Antibody substitutions against an Empedobacter RNA polymerase alpha subunit C-terminal domain-containing protein

The target is an RNA polymerase alpha subunit C-terminal domain-containing protein from Empedobacter: MKNNKIHSSSLSTKAKNTLSDFYWLTIGGKKIYKEISFSDVEPVNLAQISKLRNVGIITIKELTNFCKENDINYKAYKKPVDNRGRNKKQKQHA

The starting antibody Fv and first reference, numbered sequentially along each chain: VH: EVQLVQSGAEVKKPGESLKISCKGSGYIFTDYLIGWVRQMPGKGLEWMGIILPWRGSTRYSPSFQGQVTISADKSITTAYLQWSSLKASDTAMYYCARNSEEAYFAYWGQGTLVTVSS VL: DIVMTQTPLSSPVTLGQPASISCRSSQSIVSQHGKTELSWLQQRPGQPPRLLIYDVSNRFSGVPDRFSGSGAGTDFTLKISRVEAEDVGVYYCMQSVGGTFTFGGGTKVEIK

A model of the two together, with the target as the first chain:
């Protein structure tokens, strides 16, 4: 699976586009779309991917499940804990 | 043959808007990144940002984030660099450049000279 | 931010003699896949930049073999084995790690 091309995978169009954007804009890859393999995007960093334009929870869940099912290395995305005020000074009383 | 042809020189006043273009030909436009590079008179090269024309996805240099807009129209194989309000300090030569499979900035446009003066 | 520092600022050279240009990065420019993301560009007077060398030492298509690149770690060198009149111009190193780009300040090669 890791040597398989992203473009020919069973992922949705949105998920494929999201992985290719991650490859080009975050990793800094140079391959054309048809040549990008899953090994080129490992580890699939879902926290970094969630910061890309127009990436929502549905896409994050799809990518997570796909990586688990296909033994692709990934870094999990977790929503910040509500107590994050201890870690984020900007949250001030409400 | 790969060609990047940029729009012609511009003479503008401070506060005016401007959109300059970079037309790619001889390749599949949506397969390659286009970058924009500024060169102020007598100075070195500065990266401004890149665009992937397929989706219009962009990344800006921190120095240029919010200062310019990079866009593309894949139907006419053209990338754009745009200012909403020019400053005299925007006087420079502006280049577009395309990557190859091996290297960034492998193919360069001829440049567009932008002069901003009162 | 990765800073690229070039020396010398200016390199006057007699025709047919070698030229050597140094570039130092402020930190590692090795990608997550092990490539050193160092390129060299040439800008002849009145012309756009032209890619010479990518990945430290690979000559781009059409670049004469008198141009060679080398280096490791944070220290890189461009050499012109025998300078010709057409080699006059400014040479820039560039890092491209992570899809961001930083240029060196440039080195002017001129005939003395």
């Amino acid at each position: 699976m890791k040597n398989n091309k992203i473009h020919s995978s069973s992922l949705s169009t949105k998920a494929k586009n999201t992985l290719s954007d991650f490859y080009w804009l975050t990793i800094g890859g140079k391959k054309i779309y048809k040549e990008i393999s899953f090994s080129d995007v490992e580890p699939v960093n879902l926290a970094q991917i969630s910061k890309l334009r127009n990436v929502g929870i549905i896409t994050i869940k799809e990518l997570t499940n796909f990586c688990k099912e296909n033994d692709i290395n990934y870094k999990a995305y977790k929503k910040p804990v509500d107590n994050r005020g201890r870690n984020k000074k900007q949250k001030q009383h409400a | 043959e790969v060609q990047l042809v940029q729009s012609g020189a511009e003479v503008k006043k401070p506060g005016e808007s401007l959109k300059i273009s970079c037309k790619g030909s001889g390749y599949i436009f949506t397969d390659y990144l286009i970058g924009w590079v500024r060169q102020m008179p007598g100075k070195g090269l500065e990266w401004m940002g890149i665009i992937l024309p397929w989706r219009g996805s962009t990344r800006y240099s921190p120095s240029f984030q919010g200062q310019v807009t990079i866009s593309a129209d894949k139907s006419i194989t053209t990338a754009y660099l745009q200012w909403s309000s020019l400053k005299a300090s925007d006087t420079a030569m502006y280049y577009c450049a395309r990557n190859s499979e091996e290297a960034y900035f492998a193919y360069w446009g001829q440049g567009t000279l932008v002069t901003v003066s009162s | 931010d990765i800073v690229m520092t070039q020396t010398p600022l200016s390199s006057p050279v007699t025709l047919g003699q070698p030229a050597s240009i140094s570039c130092r990065s402020s930190q590692s420019i090795v990608s997550q896949h092990g490539k050193t993301e160092l390129s060299w560009l040439q800008q002849r007077p009145g012309q756009p930049p032209r890619l010479l060398i990518y990945d430290v030492s690979n000559r781009f298509s059409g670049v004469p073999d008198r141009f060679s690149g080398s280096g490791a770690g944070t220290d890189f060198t461009l050499k012109i084995s025998r300078v010709e009149a057409e080699d006059v111009g400014v040479y820039y190193c560039m890092q491209s790690v992570g899809g961001t780009f930083t240029f060196g300040g440039g080195t002017k090669v001129e005939i003395k």

All structures and binding outcomes here are computed predictions, and none has been measured.

Problem. VH R55 lies against target N17 and D21 and forms a salt bridge with D21. What does VH R55Y do?

Solution. The substitution is predicted to be harmless, and the reference stays. The tyrosine gives up the salt bridge but rests against target N17 and Y33. Nearby, VH L33 meets target W24 and VH S57 leaves target L25. The new packing may offset the losses.

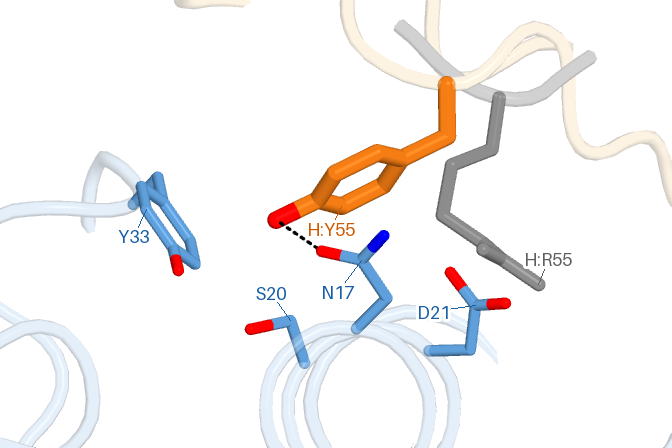
VH R55Y, with the old side chain in gray, the new one in orange, and target N17, S20, D21 and Y33 in blue. Each close-up shows one of several predicted models, with close polar atoms joined by dashes; the description keeps to bonds found in a majority of the models.

Problem. VH D31 rests on target I32, while VL G98 only grazes target L25 through G28. What follows from combining VH D31S and VL G98A?

Solution. Predicted binding is about the same, and neither substitution is kept. The serine loosens its contact with I32, and the alanine remains peripheral. VH I50 takes over from VH S57 against target L25, so small changes may cancel.

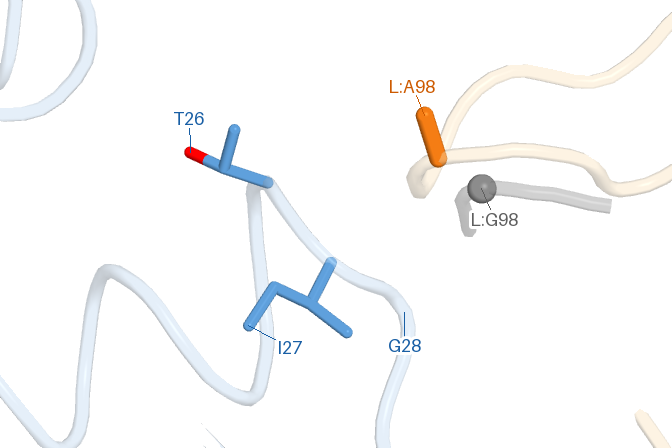
VL G98A beside target T26, I27 and G28.

Problem. VH Y104, in CDR-H3, hydrogen-bonds to the backbone of target G28 and lies against G28 and K30. How does VH Y104L fare?

Solution. This variant is predicted to bind worse, so the tyrosine stays. No reliable bound arrangement emerges, leaving the new contacts unknown. Leucine has neither a flat ring nor a hydroxyl, which may both suit the exposed backbone of this target loop.

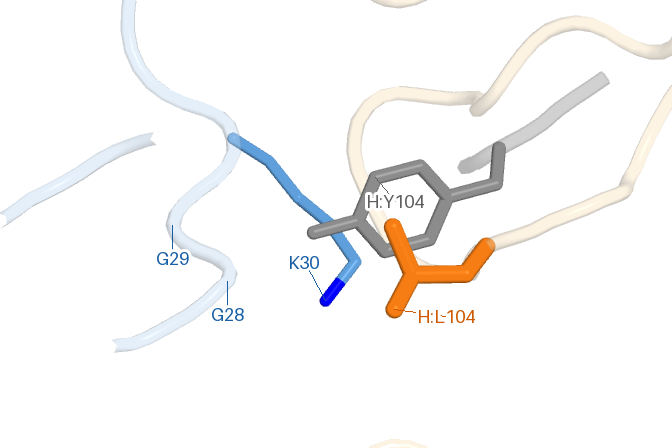
VH Y104L with target G28, G29 and K30.

Problem. VL G98 sits in CDR-L3, just within reach of target L25 through G28. What happens with the much larger side chain of VL G98Y?

Solution. The modelled interface is neither better nor worse, and the glycine is retained. The tyrosine settles against target I27. As with alanine, there seems to be room here but little reward for filling it.

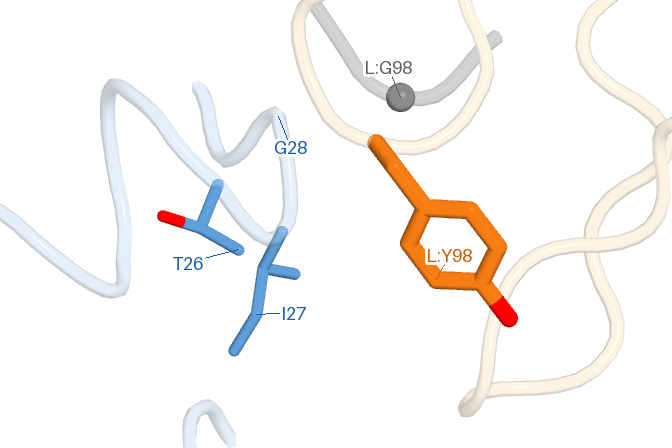
VL G98Y next to target T26, I27 and G28.

Problem. VH L52, in CDR-H2, contacts W24 on a target helix. What is the effect of shortening it through VH L52V?

Solution. The modelled interface improves, and this variant becomes the reference. Valine touches both target W24 and L25. VH L33 also meets W24, and VH I50 replaces VH S57 against L25. The compact branched side chain probably lets the hydrophobic surfaces fit together more closely.

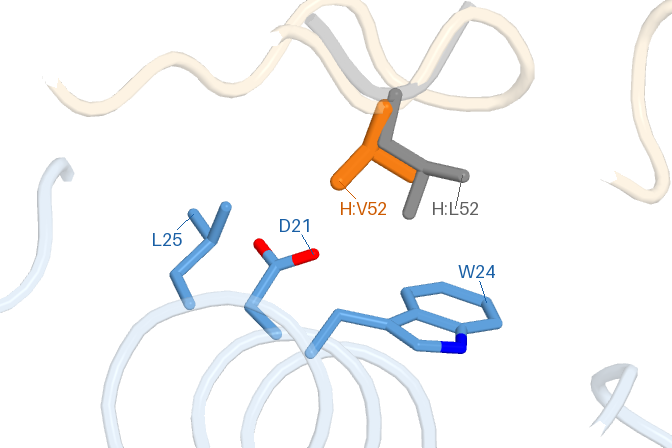
VH L52V with target D21, W24 and L25.

Problem. VH A103 brushes target K30, while VL H33 leans on target D40 and hydrogen-bonds to its backbone. What do VH A103E and VL H33K do together?

Solution. The pair is predicted to weaken binding greatly and is dropped. Yet the glutamate forms a salt bridge with K30, the lysine trades D40 for backbone hydrogen bonds to target S39 and E42, and VH Y104 gains one to the backbone of target W24. These contacts do not explain the loss. Stripping water from new charges may be costly, but neither substitution can be blamed alone.

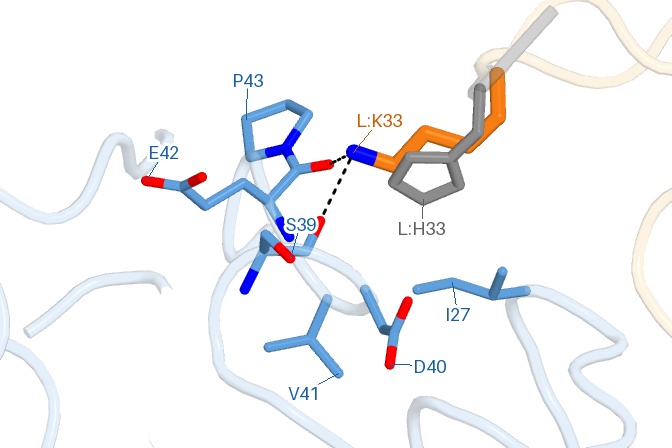
VL H33K near target residues including S39, D40 and E42.

Problem. VH S57 makes a hydrogen bond to target D21. How does the design respond to VH S57A?

Solution. The substitution is predicted to be harmful, so serine remains. Alanine only skims target D21 and L25. With little change in size, the missing hydroxyl and its hydrogen bond are the likely cause.

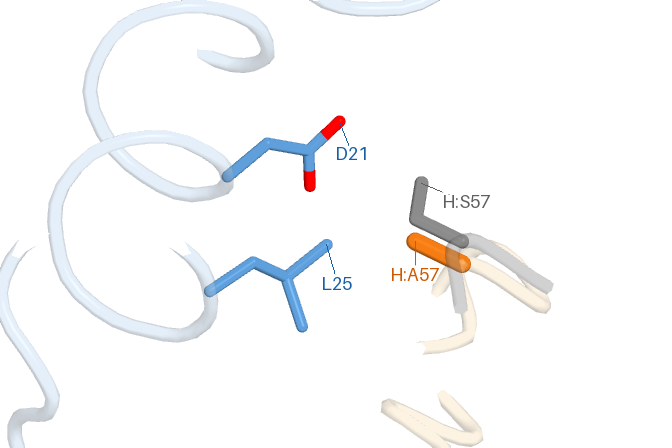
VH S57A beside target D21 and L25.

Problem. VH S57Y replaces the same serine, the partner of target D21, with a hydroxyl carried on an aromatic ring. What is the result?

Solution. The modelled interface deteriorates sharply, and the reference stands. The tyrosine lies against target L25 and R53 without bonding to D21, and VH R59 loses its packing against L25. Together with alanine, this suggests a need for a hydroxyl on a short side chain.

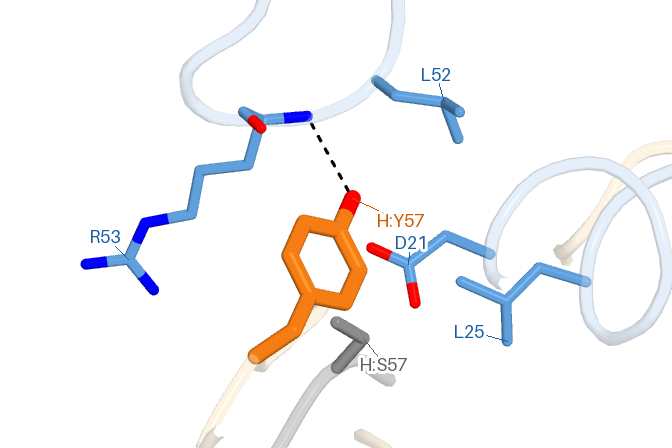
VH S57Y among target D21, L25, L52 and R53.

Problem. VL G99, like its neighbour VL G98, makes only glancing contact with target L25 through G28. What comes of VL G99F?

Solution. The variant is predicted to bind far worse and is set aside. It cannot be placed on the target with confidence, so the reason is uncertain. The ring may not fit, or CDR-L3 may need a backbone shape that glycine adopts most easily.

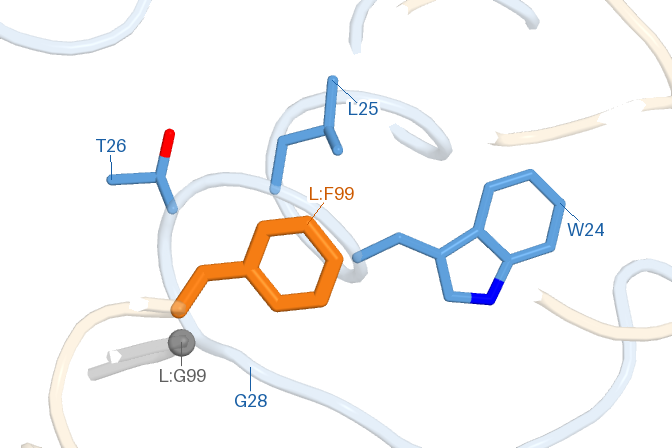
VL G99F with target W24, L25, T26 and G28.

Problem. VH S100, in CDR-H3, scarcely reaches target K30. What does the added methyl group of VH S100T do?

Solution. This step is predicted to be helpful, and threonine joins VH V52 in the reference. Its contact with K30 remains marginal, so the contacts offer no explanation. One possibility is that the branched side chain steadies the loop.

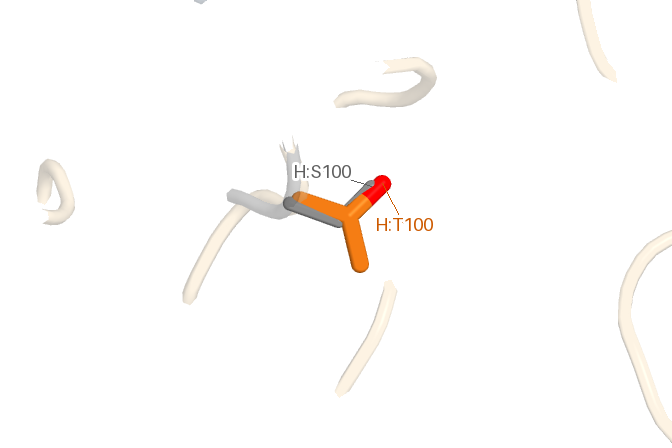
VH S100T, with no target residue close enough to be drawn.

Problem. VH D31 touches target I32, and VH S57 bonds to target D21. How does the new reference respond to VH D31R combined with VH S57Y?

Solution. Predicted binding is much weaker, and both are discarded. The model gives no dependable placement from which to read contacts. VH S57Y alone is predicted to be very harmful in the previous reference and could account for this, while the effect of VH D31R remains unknown.

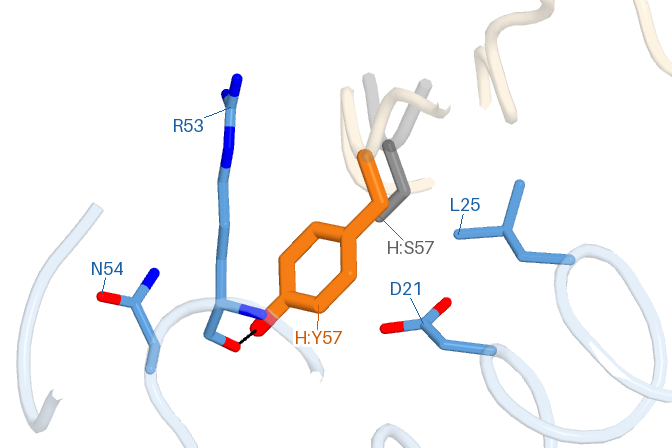
VH S57Y near target D21, L25, R53 and N54.

Problem. In the current reference, VH Y104 hydrogen-bonds to the backbone of target G28 and G29 and rests against K30. What happens with VH Y104V?

Solution. The modelled interface deteriorates, and tyrosine is kept. Valine still contacts K30 but makes neither hydrogen bond. Since leucine also fares worse, hydrophobic contact alone appears insufficient here.

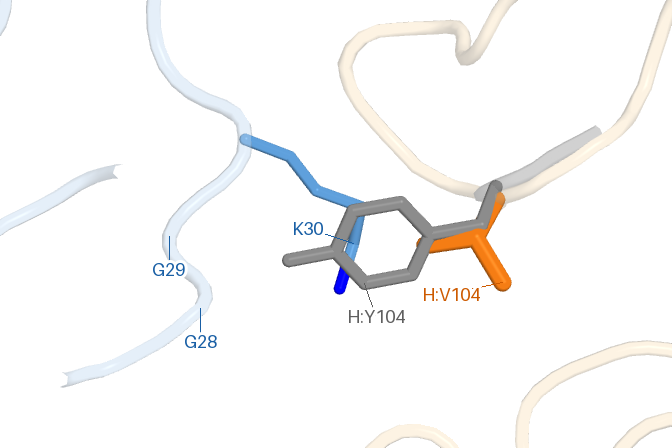
VH Y104V alongside target G28, G29 and K30.

Problem. VH I28, in CDR-H1, has no lasting contact with the target. What does the more polar VH I28T bring?

Solution. It is predicted to be harmless but is not carried forward. Threonine likewise stays out of the interface, which probably explains the indifference. VH R55 gains a hydrogen bond to target N17 without evident benefit.

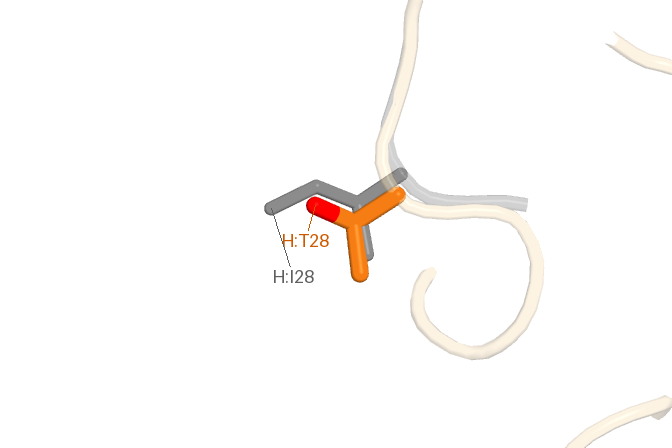
VH I28T, with no target residue near enough to show.

Problem. VH Y32 lies against target I32. How does exchanging its ring for a positive charge, in VH Y32R, turn out?

Solution. Predicted binding hardly changes, and the reference holds. Arginine only brushes target K30 and I32, and VH E101 also loses its packing against I32. These contacts with I32 seem to contribute little.

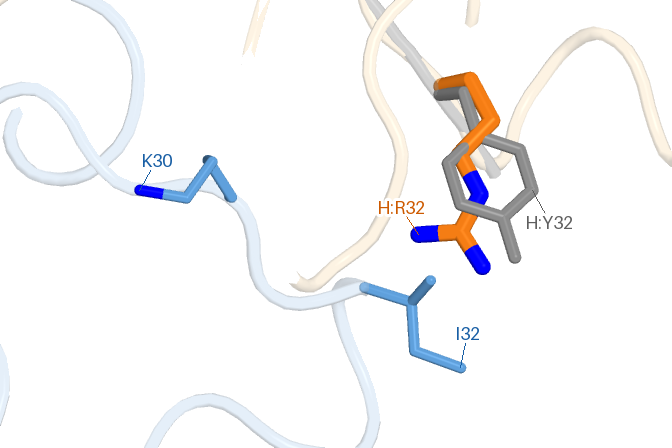
VH Y32R beside target K30 and I32.

Problem. VH W54 sits against target W24 and Y33, while VH N99 hardly meets target K30. What do VH W54I and VH N99Y do together?

Solution. The pair is predicted to strengthen binding, and both enter the reference. The isoleucine makes no consistent target contact, while the new tyrosine lies against K30. VH R55 gains hydrogen bonds to target N17 and S20, and keeps its salt bridge with D21 despite losing packing there. VH Y104 settles onto target G28 but loses its bond to G29, and VL H33 no longer leans on target D40. A ring along the lysine's carbon chain may help, as may extra room for VH R55, but neither substitution is tested alone.

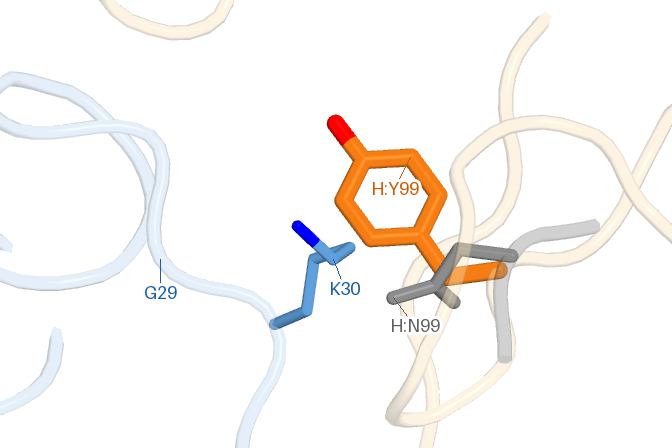
VH N99Y with target G29 and K30.

The best design overall carries VH L52V, W54I, N99Y and S100T, with VL unchanged. Its interface is modelled with confidence, and it is predicted to bind far better than the start.

Its sequence: VH: EVQLVQSGAEVKKPGESLKISCKGSGYIFTDYLIGWVRQMPGKGLEWMGIIVPIRGSTRYSPSFQGQVTISADKSITTAYLQWSSLKASDTAMYYCARYTEEAYFAYWGQGTLVTVSS VL: DIVMTQTPLSSPVTLGQPASISCRSSQSIVSQHGKTELSWLQQRPGQPPRLLIYDVSNRFSGVPDRFSGSGAGTDFTLKISRVEAEDVGVYYCMQSVGGTFTFGGGTKVEIK

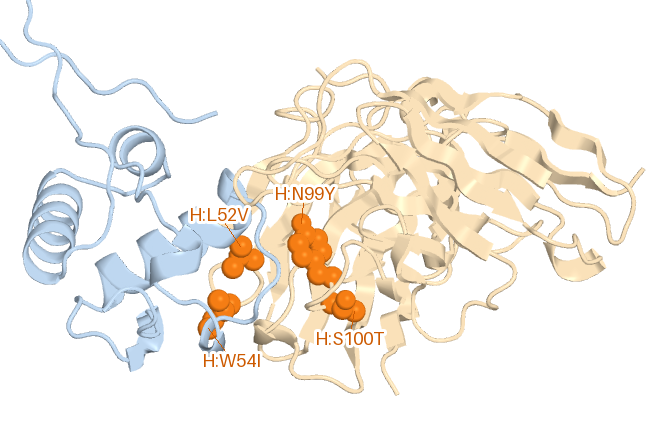
The whole final complex, with the target in pale blue, the binder in pale orange and the side chains that differ from the start as orange spheres.

What, then, does this target want? On its helical surface, the predictions favor compact hydrophobic side chains, with VH L33, I50 and V52 covering target W24 and L25. Polar partners border that patch: a short hydroxyl at VH S57 for target D21, VH R59 for the backbone of L25, and VH R55 for target N17, S20 and D21, although tyrosine is tolerated there in the starting design. At the target's G28 to K30 loop, they favor a hydrogen-bonding aromatic at VH Y104, threonine at VH position 100, and VH Y99 against K30, the last supported only together with VH I54.

The predictions argue against leucine or valine in place of VH Y104, alanine or tyrosine in place of VH S57, phenylalanine in place of VL G99, and the pairing of VH A103E with VL H33K. VH I28, VH Y32 and VL G98 appear more forgiving, with no predicted gain from the substitutions tried.